Biochemist: The target is the UPF0235 protein AJ81_00340 from Thermotogaceae, with this sequence: MARVRIKVNPGARHESIEVMGDGTIKVGVTAPAVEGKANDAVCELLAKRLSLRKSDVKIVAGKTSKLKQMELPLSLEEIYRRLNRPPESRVVK

The starting binder is this nanobody: QVQLVESGGGLVQPGGSLRLSCAASGFTLSKYAMTWVRQAPGKGPEWIAVIFSTGYILRTDSTKGRFTISRDNAKNTLYLQMTSLKPEDTALYYCAKLGSSLTSFDYRGPGTQVTVSS

Structure prediction before any mutation:
Amino acid sequence: MARVRIKVNPGARHESIEVMGDGTIKVGVTAPAVEGKANDAVCELLAKRLSLRKSDVKIVAGKTSKLKQMELPLSLEEIYRRLNRPPESRVVK
Amino acid sequence: QVQLVESGGGLVQPGGSLRLSCAASGFTLSKYAMTWVRQAPGKGPEWIAVIFSTGYILRTDSTKGRFTISRDNAKNTLYLQMTSLKPEDTALYYCAKLGSSLTSFDYRGPGTQVTVSS
């Protein structure tokens, strides 16, 4: 189990996941910031991208805040590897 | 102006050790994720390790813990300590400053050559 910091952008045009240089995972969802809809969309998107069951993806702090903590049944290393696996042919200058 | 300049490469025998340095100027190294990448002849670039601005380290499995990324914030310098070197580690090694995400480099250095041979 690892805890990770999430920054949520609700009402975005596109779904997105981006690992930031400070380790924060920036998550864009199209769902609005209304009564848990964004939270549910974040959990669903992360579960899909991490190949986890949605029930394994839990917000443990910051449920009403754009800055959240989530607990995942993966090591922190595995989380970052699955979300931000550098493509071997994609070195941008 | 951002600059990254690597040094410490050279010819080394199998089993040897080297420490690469990456001197940064034009930005505060500790505010950004920094990475080491290598490119062997005839191969695409291979990501070695990243150090997050928080100090958290993520390493590639392919080096099996023989390589250690670190930084000296006072000297604004990134390091790669390499041990138990093998001929397959022969490559151009360069450091890079990451931008907002870990998937793209803002800047990279010209690299330093590491050659592991008898």
């Amino acid at each position: 189990m690892a805890r990770v910091r999430i920054k949520v952008n609700p009402g975005a045009r596109h779904e997105s996941i981006e690992v930031m240089g400070d380790g924060t995972i920036k998550v864009g969802v199209t769902a609005p910031a209304v009564e848990g809809k964004a939270n549910d969309a974040v959990c669903e998107l992360l579960a899909k991208r991490l190949s986890l069951r949605k029930s394994d993806v839990k917000i443990v702090a910051g449920k009403t805040s754009k800055l959240k903590q989530m607990e995942l049944p993966l090591s922190l290393e595995e989380i970052y590897r699955r979300l931000n696996r550098p493509p071997e042919s994609r070195v941008v200058k | 102006q951002v600059q990254l300049v690597e040094s410490g490469g050279g010819l080394v025998q199998p089993g040897g050790s080297l420490r690469l340095s990456c001197a940064a100027s034009g930005f505060t190294l500790s505010k950004y994720a920094m990475t080491w990448v290598r490119q062997a002849p005839g191969k695409g670039p291979e990501w070695i390790a990243v150090i997050f601005s928080t100090g958290y380290i993520l390493r590639t499995d392919s080096t099996k813990g023989r390589f250690t990324i670190s930084r000296d914030n006072a000297k604004n310098t990134l390091y790669l300590q390499m041990t138990s070197l093998k001929p397959e580690d022969t490559a151009l090694y360069y450091c890079a400053k990451l931008g907002s995400s870990l998937t793209s480099f803002d800047y990279r250095g010209p690299g330093t050559q590491v050659t592991v041979s008898s």

Structural biologist: All the structures and outcomes here are computed predictions, and none has been measured.

Biochemist: The first round changes L58→V in the binder's CDR2. What happens?

Structural biologist: Predicted binding is essentially unchanged. Leucine rests against target E77 and Y80, while the shorter valine keeps only Y80. Nearby, the backbone of binder R59 gains a hydrogen bond to target E77, which may offset the loss. The starting sequence remains the working design.

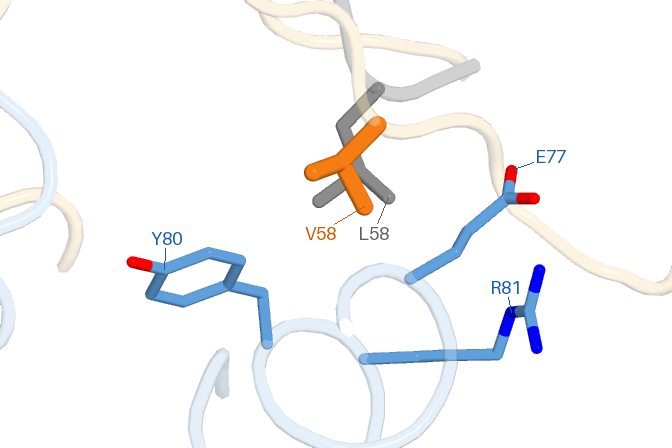
Binder L58→V beside target E77, Y80 and R81, with the old side chain gray, the new one orange and target residues blue. Here and below, any dashes link polar atoms that lie close in one sampled model; a bond that most other predictions lack is treated as absent in the text.

Biochemist: What about T103→N and F105→I together, in CDR3?

Structural biologist: Predicted binding is greatly improved, and both enter the working design. Binder F105 lies against target V91 and V92, whereas isoleucine meets target P87. Binder T103 grazes target N84 and R90, and asparagine brushes a wider patch that includes E18, N84 and R85. Binder F52 also picks up target V19. The loop may sit more comfortably, but neither change can be credited alone.

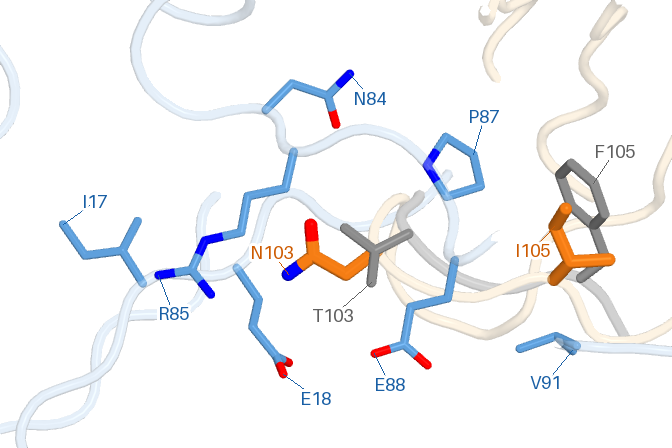
Binder T103→N and F105→I, with target E18, N84, R85, P87 and V91.

Biochemist: Next come F52→T in CDR2 and L98→W in CDR3.

Structural biologist: Computed binding falls sharply, so both are dropped. Binder F52 covers target V19, G23 and Y80, and binder L98 touches target P87. The variant cannot be placed reliably, leaving no new contacts to read. Losing the ring's broad nonpolar face could be responsible, as could crowding by tryptophan.

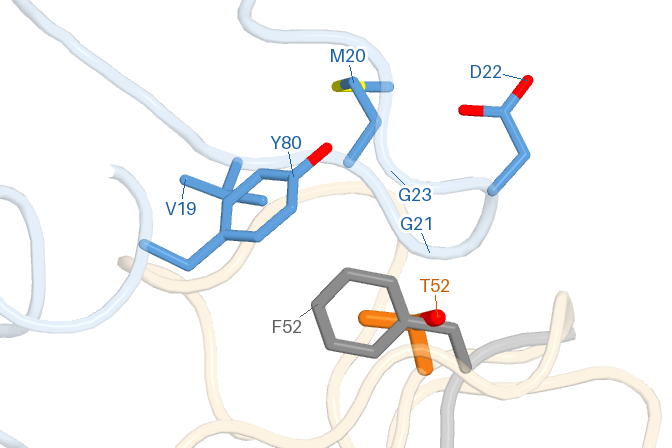
Binder F52→T, with target V19 through G23 and Y80.

Biochemist: How do A33→Y in CDR1 and L102→W in CDR3 fare?

Structural biologist: The calculation strongly disfavors them, and neither is kept. The binder's small A33 sits against target G21. Its L102 makes a backbone hydrogen bond with target V19 and touches V19, M20 and N84. No dependable binding arrangement emerges for the variant, perhaps because one or both sites lack room for an aromatic ring.

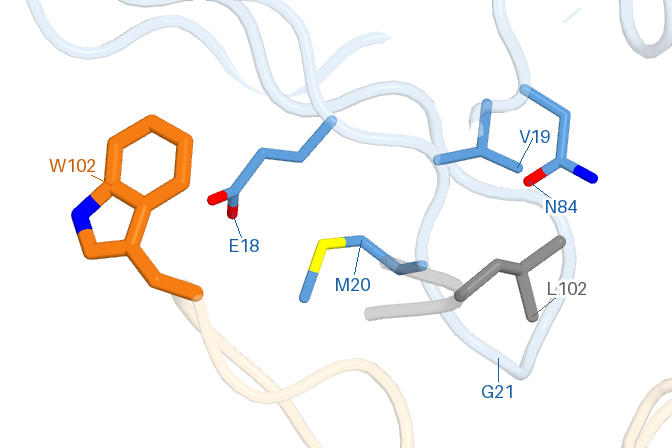
Binder L102→W laid onto the earlier design's pose, with target V19, M20 and N84.

Biochemist: And F52→M with L102→F?

Structural biologist: The modelled interaction gets much weaker, and the working design stands. Both original binder residues touch V19 on a target strand, and with the replacements the nanobody finds no convincing position. Methionine and phenylalanine are still hydrophobic, which suggests that shape also matters at one or both sites.

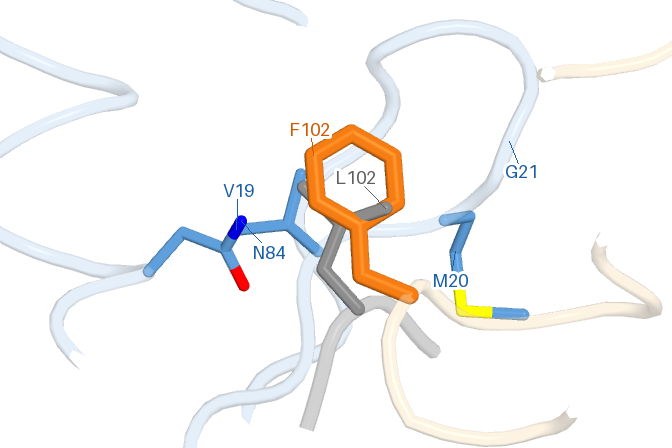
Binder L102→F, with target V19, M20, G21 and N84.

Biochemist: What does S100→D do in CDR3?

Structural biologist: Computed binding stays about level, so serine remains. Either residue forms a backbone-to-backbone hydrogen bond with target G21. That bond uses no side-chain atoms, which probably explains why the added negative charge matters so little.

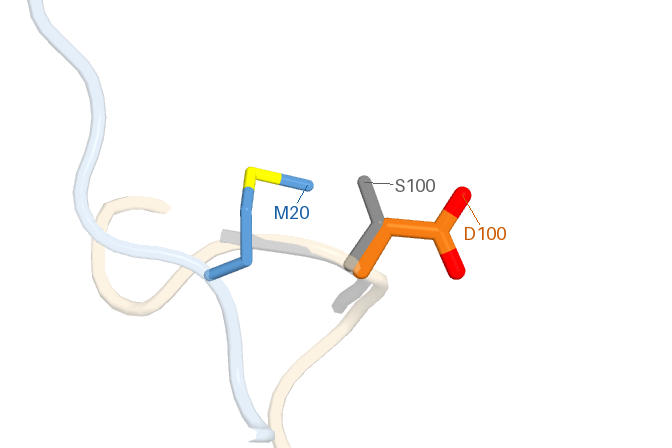
Binder S100→D beside target M20.

Biochemist: The next round combines Y56→F and L58→V in CDR2.

Structural biologist: Predicted binding is improved, and both are carried forward. Binder Y56 touches target L76 and Y80 and hydrogen-bonds to the backbone of E77. Phenylalanine gives up that bond but lies against all of these helix residues. Valine keeps leucine's contacts with target E77 and Y80 and adds R81. Binder R59 gains a salt bridge and a backbone hydrogen bond to target E77, while binder D61 loses its salt bridge to target R81. Valine alone is neutral in the starting design, so the gain may come from phenylalanine or from the combination.

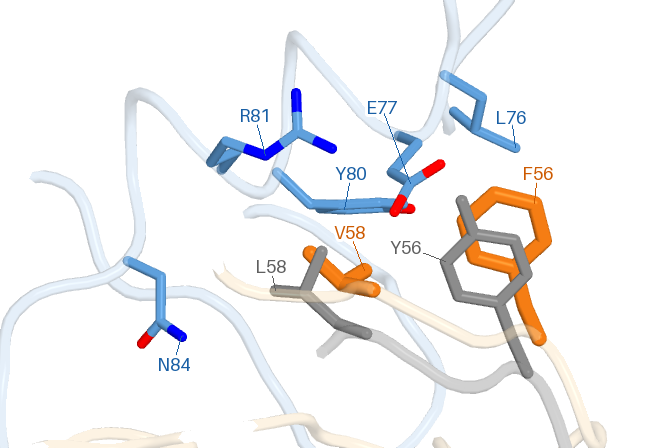
Binder Y56→F and L58→V, with target L76, E77, Y80 and R81.

Biochemist: What follows from V58→L together with I105→P?

Structural biologist: Computed binding goes down, and the pair is set aside. Leucine lacks valine's contact with target R81, and proline loses isoleucine's hold on target P87. Binder R59 also lets go of target E77, although binder D61 regains its salt bridge. Proline may constrain CDR3 awkwardly, but the two effects cannot be separated.

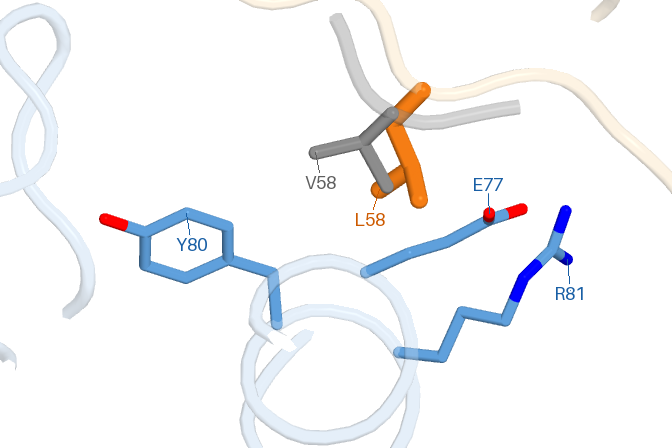
Binder V58→L, with target E77, Y80 and R81.

Biochemist: How about S53→F in CDR2 and S101→Y in CDR3?

Structural biologist: They are expected to hurt badly, so both serines stay. Tyrosine keeps binder S101's contacts with target E18 and M20 and adds a hydrogen bond to target K26. However, binder S53 hydrogen-bonds to target G21 through both backbone and side chain, and phenylalanine merely leans on target G21 and D22. Binder A33 and T54 also lose touch with that loop. Disturbing this close fit plausibly outweighs the new bond.

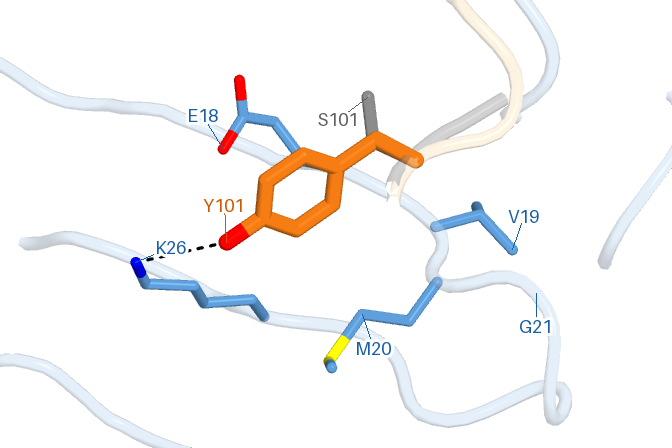
Binder S101→Y, with target E18, M20 and K26.

Biochemist: What happens with S104→T in CDR3?

Structural biologist: The modelled interaction gets stronger, and threonine joins the working design. Serine has no consistent partner, whereas threonine rests against target K93. Binder N103 gains a backbone pairing with target V91, and the backbone of binder L102 bonds to target R90. Threonine's branched side chain favors extended conformations, so it may help align CDR3 with the target's tail.

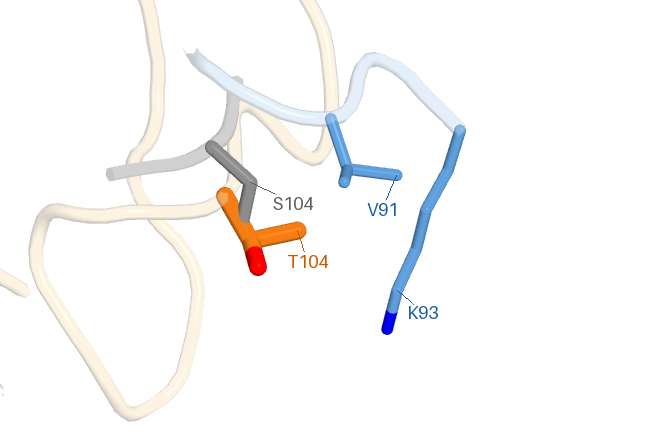
Binder S104→T, with target V91 and K93.

Biochemist: Then R59→I in CDR2, paired with L102→F?

Structural biologist: Predicted binding is greatly reduced, and neither is retained. Binder R59 forms a salt bridge with target E77, which isoleucine cannot do, and binder L102 fits against target V19. The variant's placement is too uncertain to interpret. Every pair that puts a ring at binder position 102 has fared badly, hinting at limited room, though the accompanying changes could be responsible.

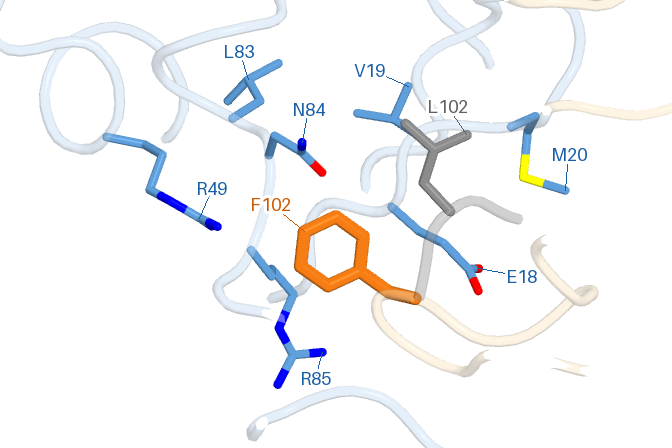
Binder L102→F laid onto the earlier design's pose, with target V19, M20, L83 and N84.

Biochemist: What if N103→T is made on its own?

Structural biologist: The calculation disfavors it, so asparagine stays. Threonine touches target R85 but loses the backbone pairing with target V91. Backbone bonds from binder L102 to target R90, and from binder I105 to target V91 and K93, also disappear. Asparagine seems to support a loop shape that lets its neighbors engage the tail.

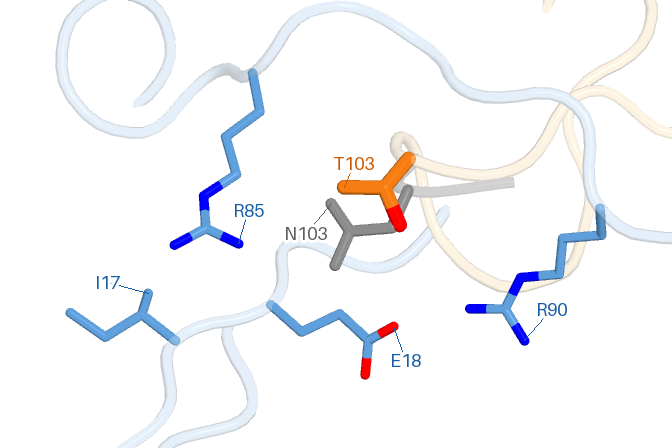
Binder N103→T, with target I17, E18, R85 and R90.

Biochemist: And F56→I, in CDR2?

Structural biologist: Computed binding drops steeply, and phenylalanine is kept. Its ring spans target L76, E77 and Y80, while isoleucine reaches only Y80. The binder's framework suffers too, with its P45 leaving target P87 and its W47 leaving target R81. A compact, branched side chain apparently cannot cover this helix face as a flat ring does.

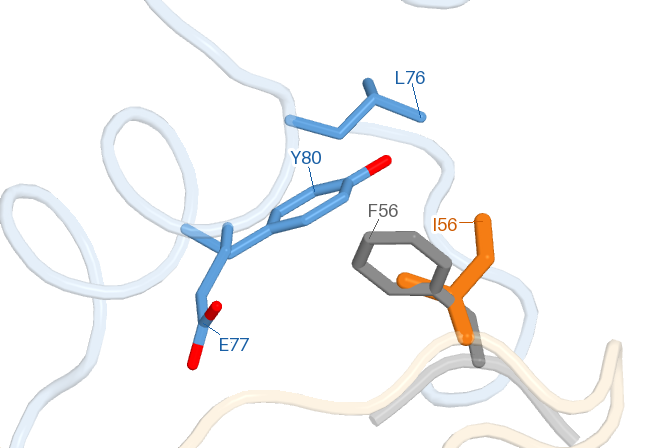
Binder F56→I, with target L76, E77 and Y80.

Biochemist: What comes of S53→T with R59→Q?

Structural biologist: The modelled interaction is far weaker, so both are discarded. Threonine preserves serine's hydrogen bonds to target G21. Glutamine keeps a backbone bond to target R81 but loses the salt bridge and backbone bond to target E77. Binder D61 and K64 form new salt bridges, yet framework contacts with target P87 vanish. The contacts point toward the missing arginine, without clearing threonine.

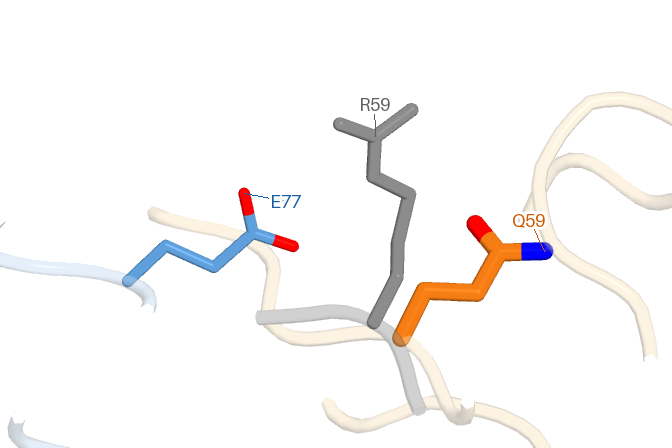
Binder R59→Q beside target E77.

Biochemist: How does S100→K turn out?

Structural biologist: Predicted binding is about the same, and the working design keeps serine. Lysine maintains the backbone bond to target G21 and also lies along target M20, an extra contact that brings no evident benefit.

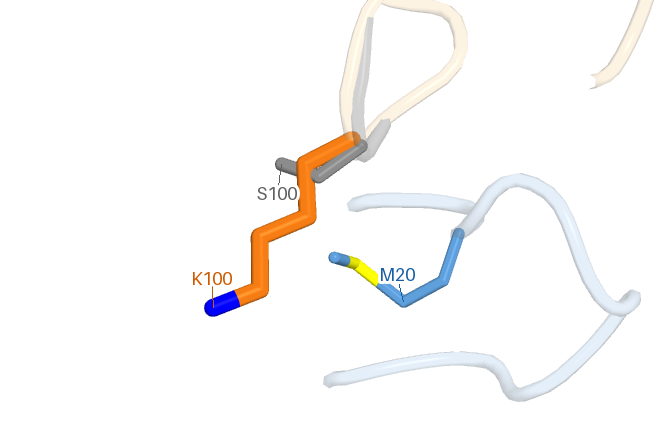
Binder S100→K beside target M20.

Biochemist: What about F52→K alone?

Structural biologist: It is strongly disfavored by the calculation and is not adopted. Binder F52 nestles between target Y80 and the stretch containing V19, G21, D22 and G23. With lysine, no trustworthy complex emerges. This single change shows that the position matters, probably because a flexible, charged chain is a poor substitute for a sheltered ring.

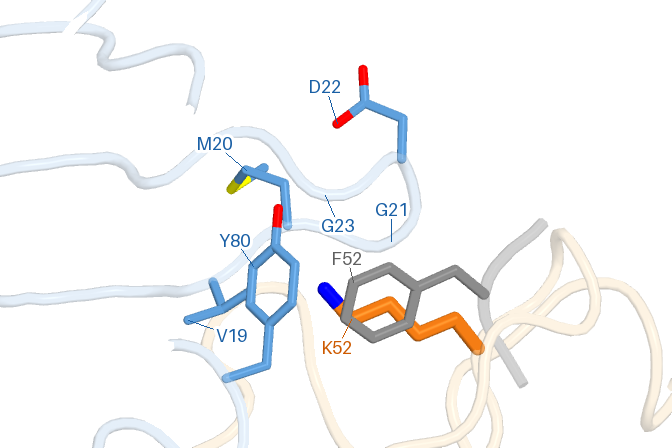
Binder F52→K, with target V19 through G23 and Y80.

Biochemist: And F52→I combined with F56→M?

Structural biologist: Computed binding goes down a long way, so both phenylalanines remain. Methionine still reaches target L76, E77 and Y80, but isoleucine only skims target G21 through G23 and loses V19 and Y80. That makes binder position 52 the likelier cause, although methionine is not tested alone.

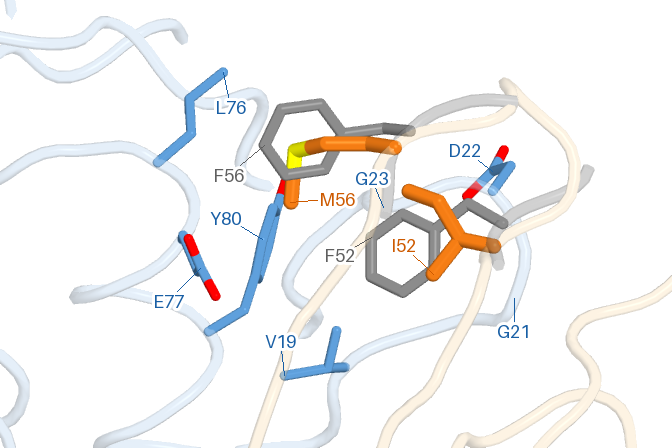
Binder F52→I and F56→M, with target V19, G21 through G23, L76, E77 and Y80.

Biochemist: What does S100→P do?

Structural biologist: It leaves predicted binding effectively unchanged, and serine stays. Even proline preserves the backbone bond to target G21. Since proline has no amide hydrogen to donate, the binder presumably contributes its carbonyl oxygen here.

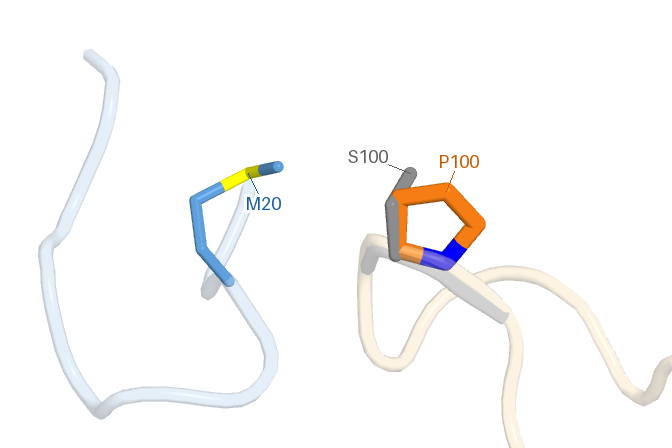
Binder S100→P beside target M20.

Biochemist: Which design comes out best overall?

Structural biologist: The one carrying Y56→F, L58→V, T103→N, S104→T and F105→I. Its predicted binding is much improved over the start, and its interface is modelled with confidence. Its sequence is: QVQLVESGGGLVQPGGSLRLSCAASGFTLSKYAMTWVRQAPGKGPEWIAVIFSTGFIVRTDSTKGRFTISRDNAKNTLYLQMTSLKPEDTALYYCAKLGSSLNTIDYRGPGTQVTVSS

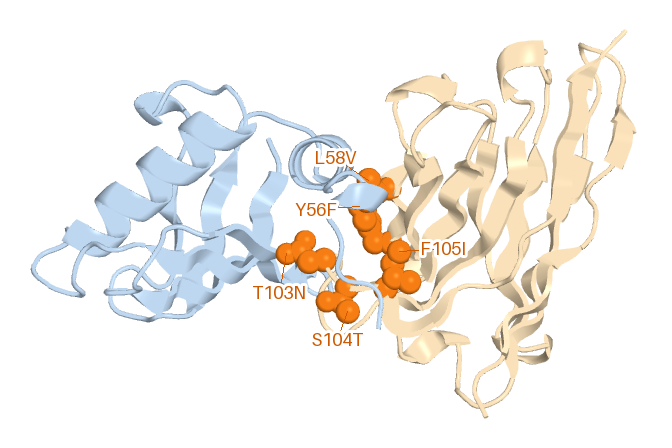
The final complex, with the target pale blue, the binder pale orange and side chains that differ from the start as orange spheres.

Biochemist: So what does this target want from a binder?

Structural biologist: The predictions favor aromatic rings at binder positions 52 and 56, with F52 between target V19 and Y80, and F56 across the helix at target L76, E77 and Y80. Beside them, they favor a small nonpolar residue at binder position 58, in company with F56, and a positive binder R59 facing target E77.

Elsewhere the modelled interface relies heavily on backbone pairing. The binder's small S53 meets target G21, and its aliphatic L102 meets target V19. Asparagine at binder position 103 and threonine at 104 appear to align CDR3 with the target's tail, where binder I105 pairs with target V91 and K93, and binder D106 forms a salt bridge with target K93. The nonpolar framework residues V37, P45 and W47 of the binder gather around target P87. Binder position 100 tolerates either charge or proline.

The predictions argue against charge at binder position 52, isoleucine at 56 and threonine at 103. Less certainly, because the evidence comes from paired changes, they disfavor other nonaromatic residues at 52, bulky rings at 33, 53 and 102, loss of the arginine at 59 and proline at 105.